Q: The target is a DUF4352 domain-containing protein from Flexivirga: MINGDSSGKFKLAVKSMVKAPASAYAAANLNKSNGTLYYVNFDVTNLGGSKYGFHPTSVNMFELRPVFGASQKGRTGGAPLQDMPGCKAGSYTNMSVGQTASACYFYQITGPAPTQVMWYDFTTKIVWSK

The starting nanobody, numbered sequentially, is: QVQLVESGGGLVQAGGSLRLSCAASGRTSSIIAMGWFRQAPGKEREIVGAILWRSGNTYYADSVRGRVTISRDYAQNTVYLQMNSLKPEDTAVYYCAAEVIFSGPSYTEPEAFDYWGQGTQVTVSS

Computed backbone of the complex, before any changes:
Amino acid sequence: MINGDSSGKFKLAVKSMVKAPASAYAAANLNKSNGTLYYVNFDVTNLGGSKYGFHPTSVNMFELRPVFGASQKGRTGGAPLQDMPGCKAGSYTNMSVGQTASACYFYQITGPAPTQVMWYDFTTKIVWSK
Amino acid sequence: QVQLVESGGGLVQAGGSLRLSCAASGRTSSIIAMGWFRQAPGKEREIVGAILWRSGNTYYADSVRGRVTISRDYAQNTVYLQMNSLKPEDTAVYYCAAEVIFSGPSYTEPEAFDYWGQGTQVTVSS
Repeated sequence: MINGDSSGKFKLAVKSMVKAPASAYAAANLNKSNGTLYYVNFDVTNLGGSKYGFHPTSVNMFELRPVFGASQKGRTGGAPLQDMPGCKAGSYTNMSVGQTASACYFYQITGPAPTQVMWYDFTTKIVWSK
Repeated sequence: QVQLVESGGGLVQAGGSLRLSCAASGRTSSIIAMGWFRQAPGKEREIVGAILWRSGNTYYADSVRGRVTISRDYAQNTVYLQMNSLKPEDTAVYYCAAEVIFSGPSYTEPEAFDYWGQGTQVTVSS
């Protein structure tokens, strides 16, 4: 359970982290030199209390990230603006309290493949392992 | 590219207060987190605290917890460090730092931050 002020309470379940197909770089006009492209697929449940509504992309794309070593670098694209191969475009449709939706964020990370995904907001830390 | 400019350093007596500012310019929409670090002569640069830019959540090092507050003006791209109950041990050059590219699993190490200000001196007299 995560408590975001404006987003209210929500639950995250990371379902997978996968290496994106090669075609995804061109689909999103990404530079391969920024690192290997990964998708993080997750379910999010609205637990209520949001100030302006809650949608699948209310999950902060900087606080949910793959775990990687000190010498590696990463960039997040969050939810795609339009579908990428294997990663659906972000939805901004408001969710009712108790409703669950699936979402996909993409990341470019240098060096070795990550094996864990983390949520960390300085208050709550959750780690998912493959 | 992000440029960071610190201000507000100076000489203050022990027990006093000081507020540091750090104005960010350039591609500020890419900022993930802002941090304050300090370095005393002959010592390693150490974190004072950090703030996650969009959420406003804060982290403070144990050595300063309860004596400092980090805040931000999101509209002006400025982060502040309010320091109270200052001690001579707080004497250092204070640096503002910005994370734009994720690095490692730790937000408390200097390597997590991509851009740095030139620093501002804080001197606490007895």

A: All structures and binding effects discussed here are computed predictions rather than measurements.

Q: What does L52F+T58S do?

A: The pair is predicted to be beneficial and becomes the reference. In the binder's CDR2, Phe52 lies against target Glu63, Asp121 and Phe122, as leucine did, and its ring may fill that space better. Position 58 only grazes Phe122 either way. Binder Asn57 also shifts its hydrogen bond from the Asp121 backbone to Glu63. Neither substitution can be credited alone.

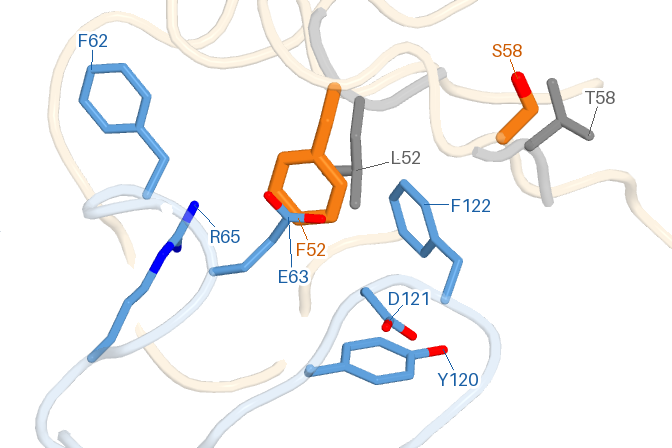
L52F+T58S near target Glu63, Asp121 and Phe122, with old side chains gray, new ones orange and target residues blue. These views use one predicted model apiece and draw its polar contacts as dashes; a bond that most other predictions lack is treated as absent in the text.

Q: What about I32L in CDR1?

A: The predicted effect is negative. Binder Ile32 rests on target Phe62, and with leucine no reliable binding arrangement emerges. Both are hydrophobic, so the branching of the side chain may matter.

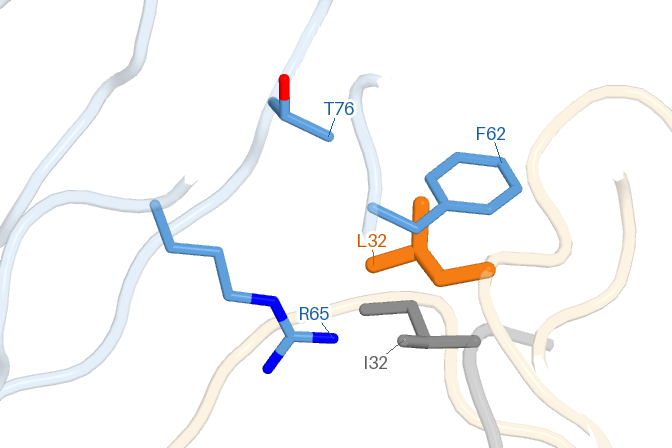
I32L beside target Phe62, Arg65 and Thr76.

Q: And F102N in CDR3?

A: It is predicted to be strongly deleterious. Binder Phe102 nestles among target Phe62, Arg65, Phe68, Gly74 and Thr76, with a backbone hydrogen bond to Gly74. The variant cannot be placed confidently. In this background, a small amide apparently fails to make up for the ring's packing.

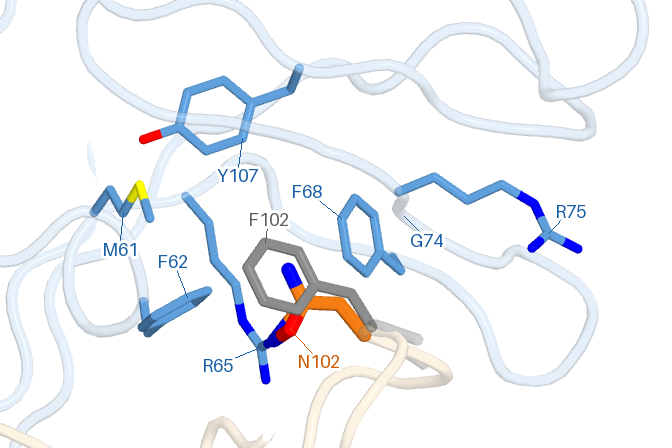
F102N among target Phe62, Arg65, Phe68 and Gly74.

Q: How does I51L+F52M+R54N fare?

A: The predicted effect is negative, and the pose becomes uncertain. Binder Ile51 hardly reaches the target, but Phe52 covers the patch around target Phe122 and Arg54 leans on target Phe62. Losing the ring or the long arginine chain could weaken that packing.

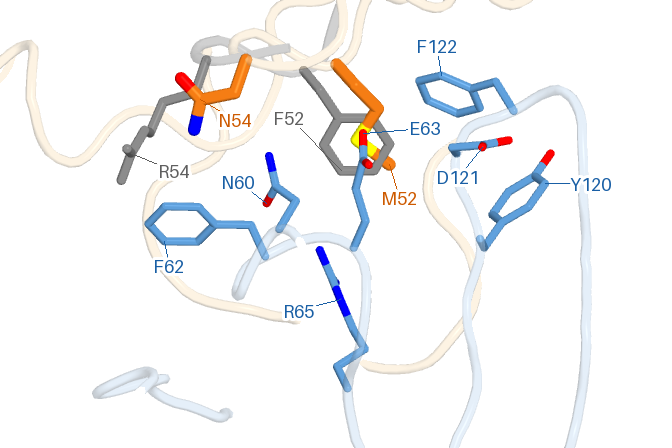
F52M+R54N near target Phe62, Glu63 and Phe122.

Q: What happens with S55G?

A: This substitution is predicted to be deleterious. Binder Ser55 hydrogen-bonds to target Glu63, whereas glycine has no hydroxyl to offer and may loosen the loop. The model finds no dependable pose.

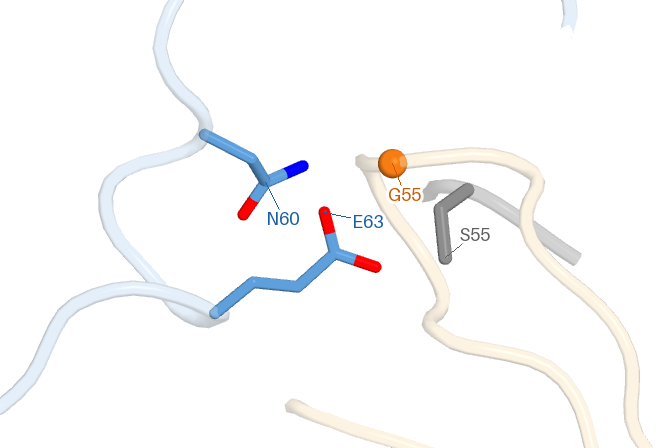
S55G beside target Asn60 and Glu63.

Q: And S55R?

A: Its predicted effect is also negative, with no trustworthy pose. Arginine could in principle pair with target Glu63, but the site seems to favor serine's short hydrogen bond over a long, charged side chain.

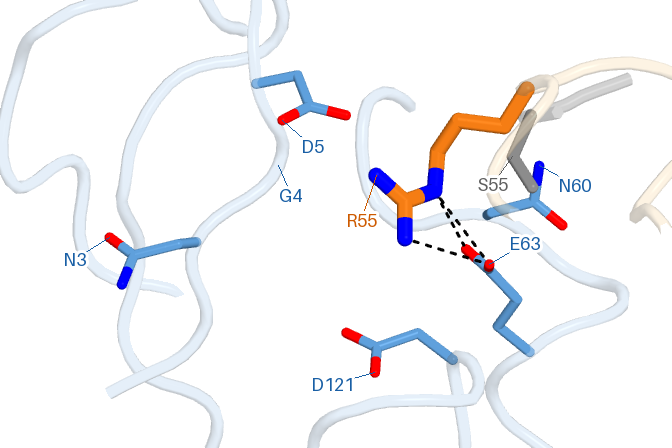
S55R near target Asn60, Glu63 and Asp121.

Q: What comes of I32L+F52N?

A: Together they are predicted to be strongly deleterious. They disturb the binder's packing on both target Phe62 and Phe122, and the placement is unresolved. The drop exceeds that of I32L alone, suggesting that small, polar asparagine poorly replaces Phe52.

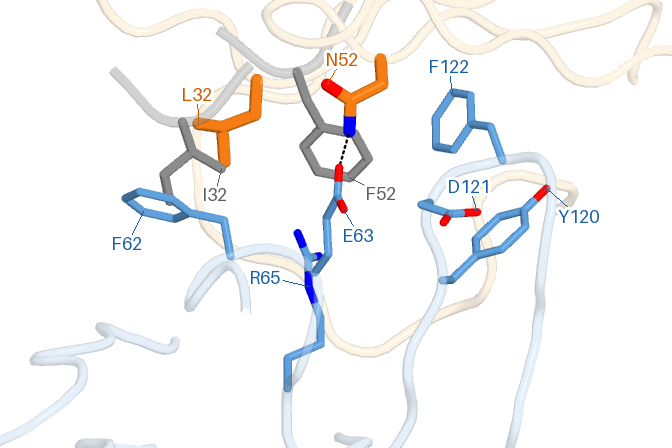
I32L+F52N near target Phe62, Glu63 and Phe122.

Q: How about F52L+E99D+F102W?

A: The predicted effect is strongly negative, leaving no credible pose. Binder Glu99 has no stable contact in this reference, while both phenylalanines press against the target. Leucine gives up the ring beside target Phe122, and tryptophan may crowd the space near Arg65 and Phe68, but their shares cannot be separated.

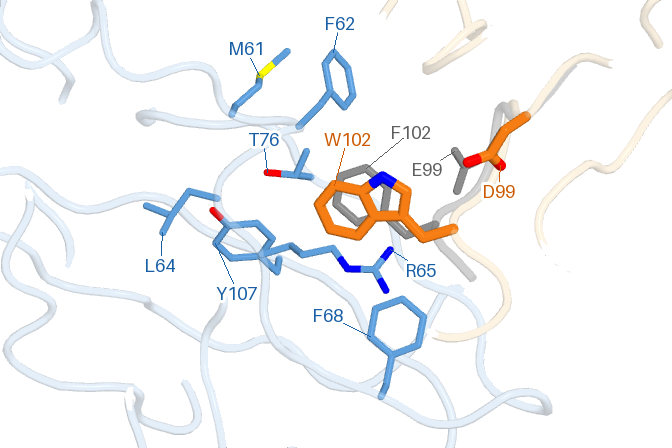
E99D+F102W near target Phe62, Arg65 and Phe68.

Q: What does R54N+S55G do?

A: This pair is predicted to be strongly deleterious, and its pose is unreliable. The binder gives up both Arg54, which packs on target Phe62, and the hydroxyl that bonds to target Glu63. It fares worse than S55G alone, so Arg54 probably contributes too.

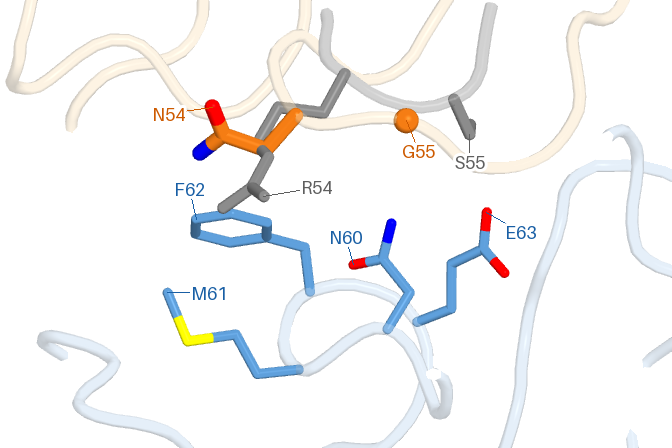
R54N+S55G beside target Phe62 and Glu63.

Q: And A33K+F102N+S103R?

A: The predicted effect is positive, making this the reference. Binder Asn102 loses the ring's packing but keeps the backbone bond to target Gly74. Arg103 skims the target loop around Phe68 and Lys73 much as serine did, and Lys33, where alanine had no steady contact, sits near the like-charged target Arg65. Binder Phe52 gains contact with target Phe62, and binder Arg54 with target Met61.

Since F102N alone is unfavorable, its effect evidently depends on its companions. The interface may settle differently, though the contacts do not fully explain the gain.

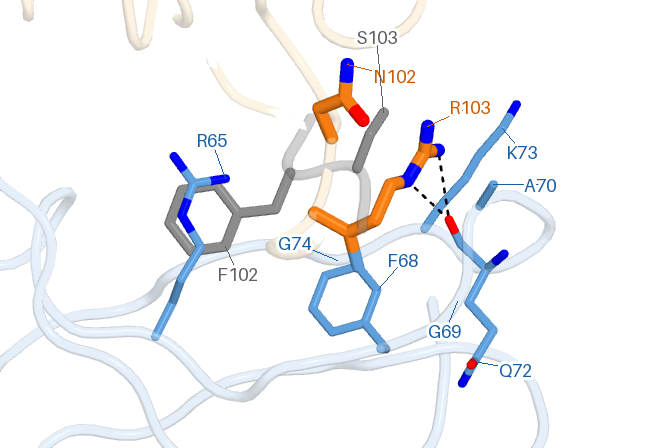
F102N+S103R near target Arg65, Phe68, Lys73 and Gly74.

Q: What is the effect of S55D+G104A?

A: It is predicted to be strongly deleterious, with no convincing pose. Aspartate replaces the binder's hydrogen bond to target Glu63 with a potentially repulsive negative charge. Binder Gly104 only brushes target Arg65 and Phe68, but even a methyl group might crowd them or strain CDR3.

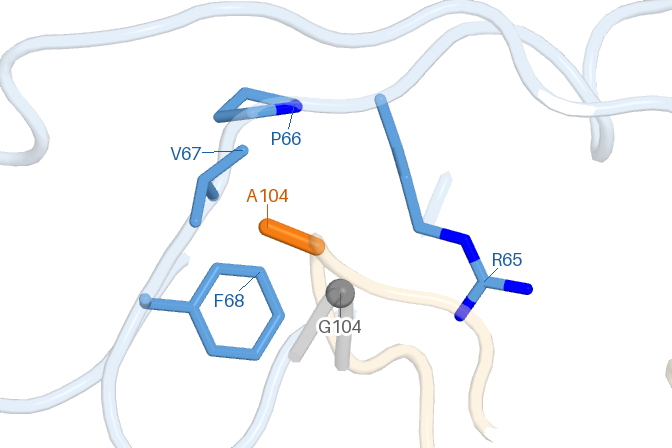
G104A near target Arg65 and Phe68, with the variant laid onto the earlier design's pose.

Q: How does F52V+G104Y turn out?

A: The predicted effect is strongly negative, and the binder has no clear placement. Valine is probably too short to span target Phe62, Glu63, Asp121 and Phe122 as Phe52 does. Tyrosine also adds considerable bulk where glycine had no side chain, so either could be responsible.

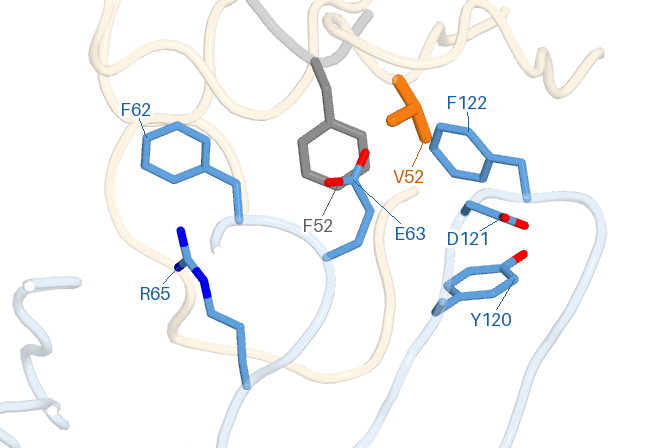
F52V beside target Phe62, Glu63, Asp121 and Phe122.

Q: What about Y59F+R103K?

A: These are predicted to be neutral, and the reference stays. Binder Phe59 meets target Phe122 just as tyrosine did, suggesting that the hydroxyl is dispensable. Lys103 keeps the positive charge and lightly touches target Phe68 and Gln72, where arginine's contacts were also faint.

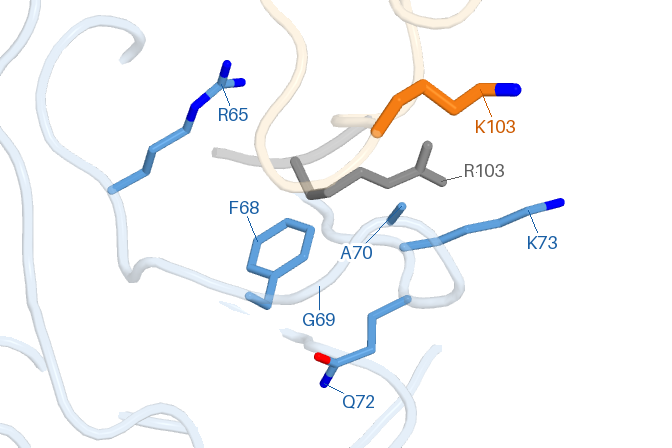
R103K near target Phe68, Gln72 and Lys73.

Q: And A50L+S55T+G104M?

A: The combination is predicted to be strongly deleterious, without a reliable pose. Binder Ala50 already sits against target Phe122, so leucine may not fit. Threonine retains a hydroxyl for target Glu63 but adds a methyl, and methionine greatly enlarges position 104. Crowding is plausible at any of these sites.

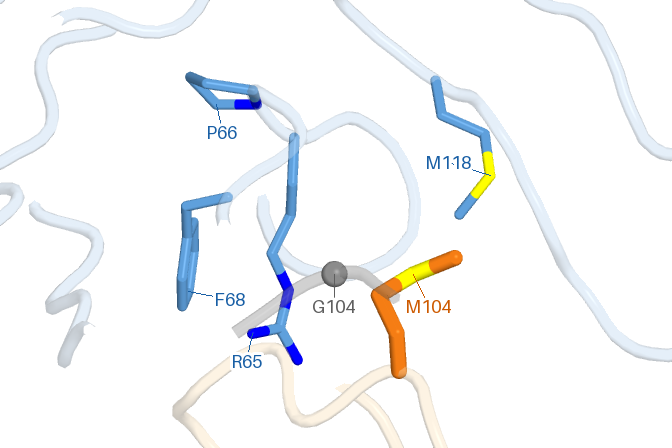
G104M near target Arg65, Phe68 and Met118.

Q: What does P105I do?

A: It is predicted to be beneficial and is carried into the reference. Binder Pro105 rests on target Gly69, while isoleucine keeps that contact and also reaches target Val67. The added hydrophobic packing is a likely reason, although removing proline may also relax CDR3.

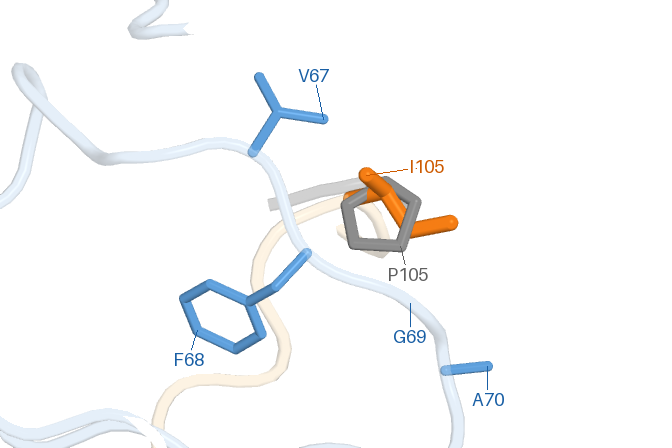
P105I beside target Val67, Phe68 and Gly69.

Q: How about E111D?

A: The predicted effect is negative. Binder Glu111 has no lasting target contact, and the shorter aspartate merely grazes target Ala70. The contacts do not explain the loss.

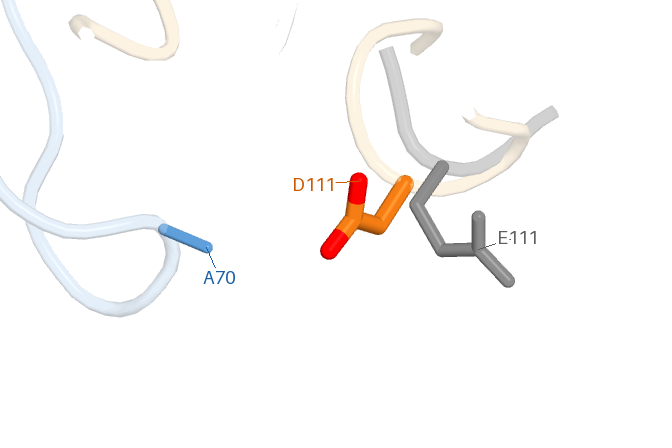
E111D near target Ala70.

Q: And S58T+R103T+I105S?

A: This step is predicted to be deleterious. Binder position 58 stays marginal, and Thr103 removes a positive charge near target Lys73 while making only light contacts. Ser105 loses isoleucine's packing on target Val67 and Gly69, just brushing Phe68. That loss fits the previous gain from P105I, but it is not isolated here.

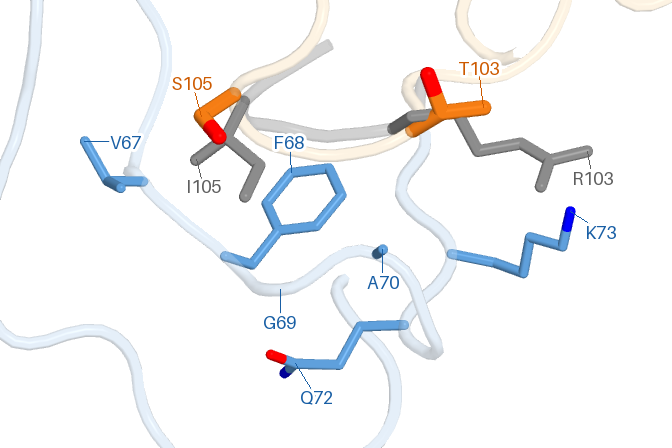
R103T+I105S near target Val67, Gly69 and Lys73.

Q: Which design comes out best overall?

A: The one carrying A33K+L52F+T58S+F102N+S103R+P105I is predicted to bind far better than the start, with moderate confidence in its interface. Its sequence is: QVQLVESGGGLVQAGGSLRLSCAASGRTSSIIKMGWFRQAPGKEREIVGAIFWRSGNSYYADSVRGRVTISRDYAQNTVYLQMNSLKPEDTAVYYCAAEVINRGISYTEPEAFDYWGQGTQVTVSS

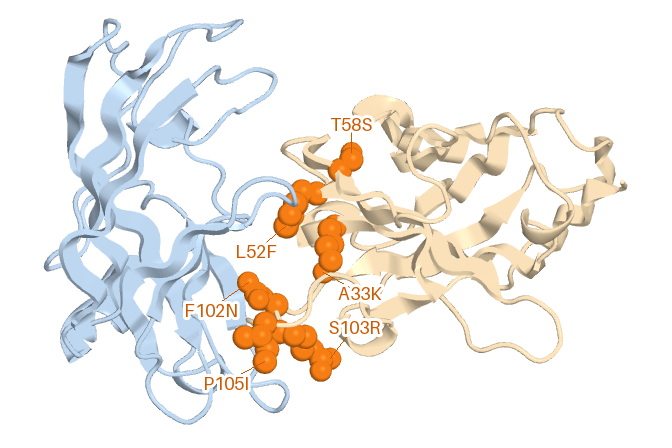
The final complex, with the target pale blue, the binder pale orange and side chains that differ from the start as orange spheres.

Q: What does this target want from a binder?

A: The predictions favor close packing on target Phe62 and Phe122. Binder Ile32 and Arg54 cover the former, small Ala50 and an aromatic ring at 59 cover the latter, and Phe52 spans both. Target Glu63 is best served by short hydrogen-bond donors, binder Ser55 and Asn57.

In the final model, target Arg65 forms a salt bridge with binder Glu99 and packs against binder Tyr107. Binder Asn102 hydrogen-bonds to target Arg65 and Thr76 and keeps the backbone bond to Gly74, but asparagine is favored there only alongside Lys33 and Arg103. Hydrophobic Ile105 suits target Val67 and Gly69.

The predictions argue against leucine at binder position 32, aspartate at 111, and replacing Phe52 or Ser55. Enlarging Ala50 or Gly104 also looks risky, although that evidence comes only from combined substitutions.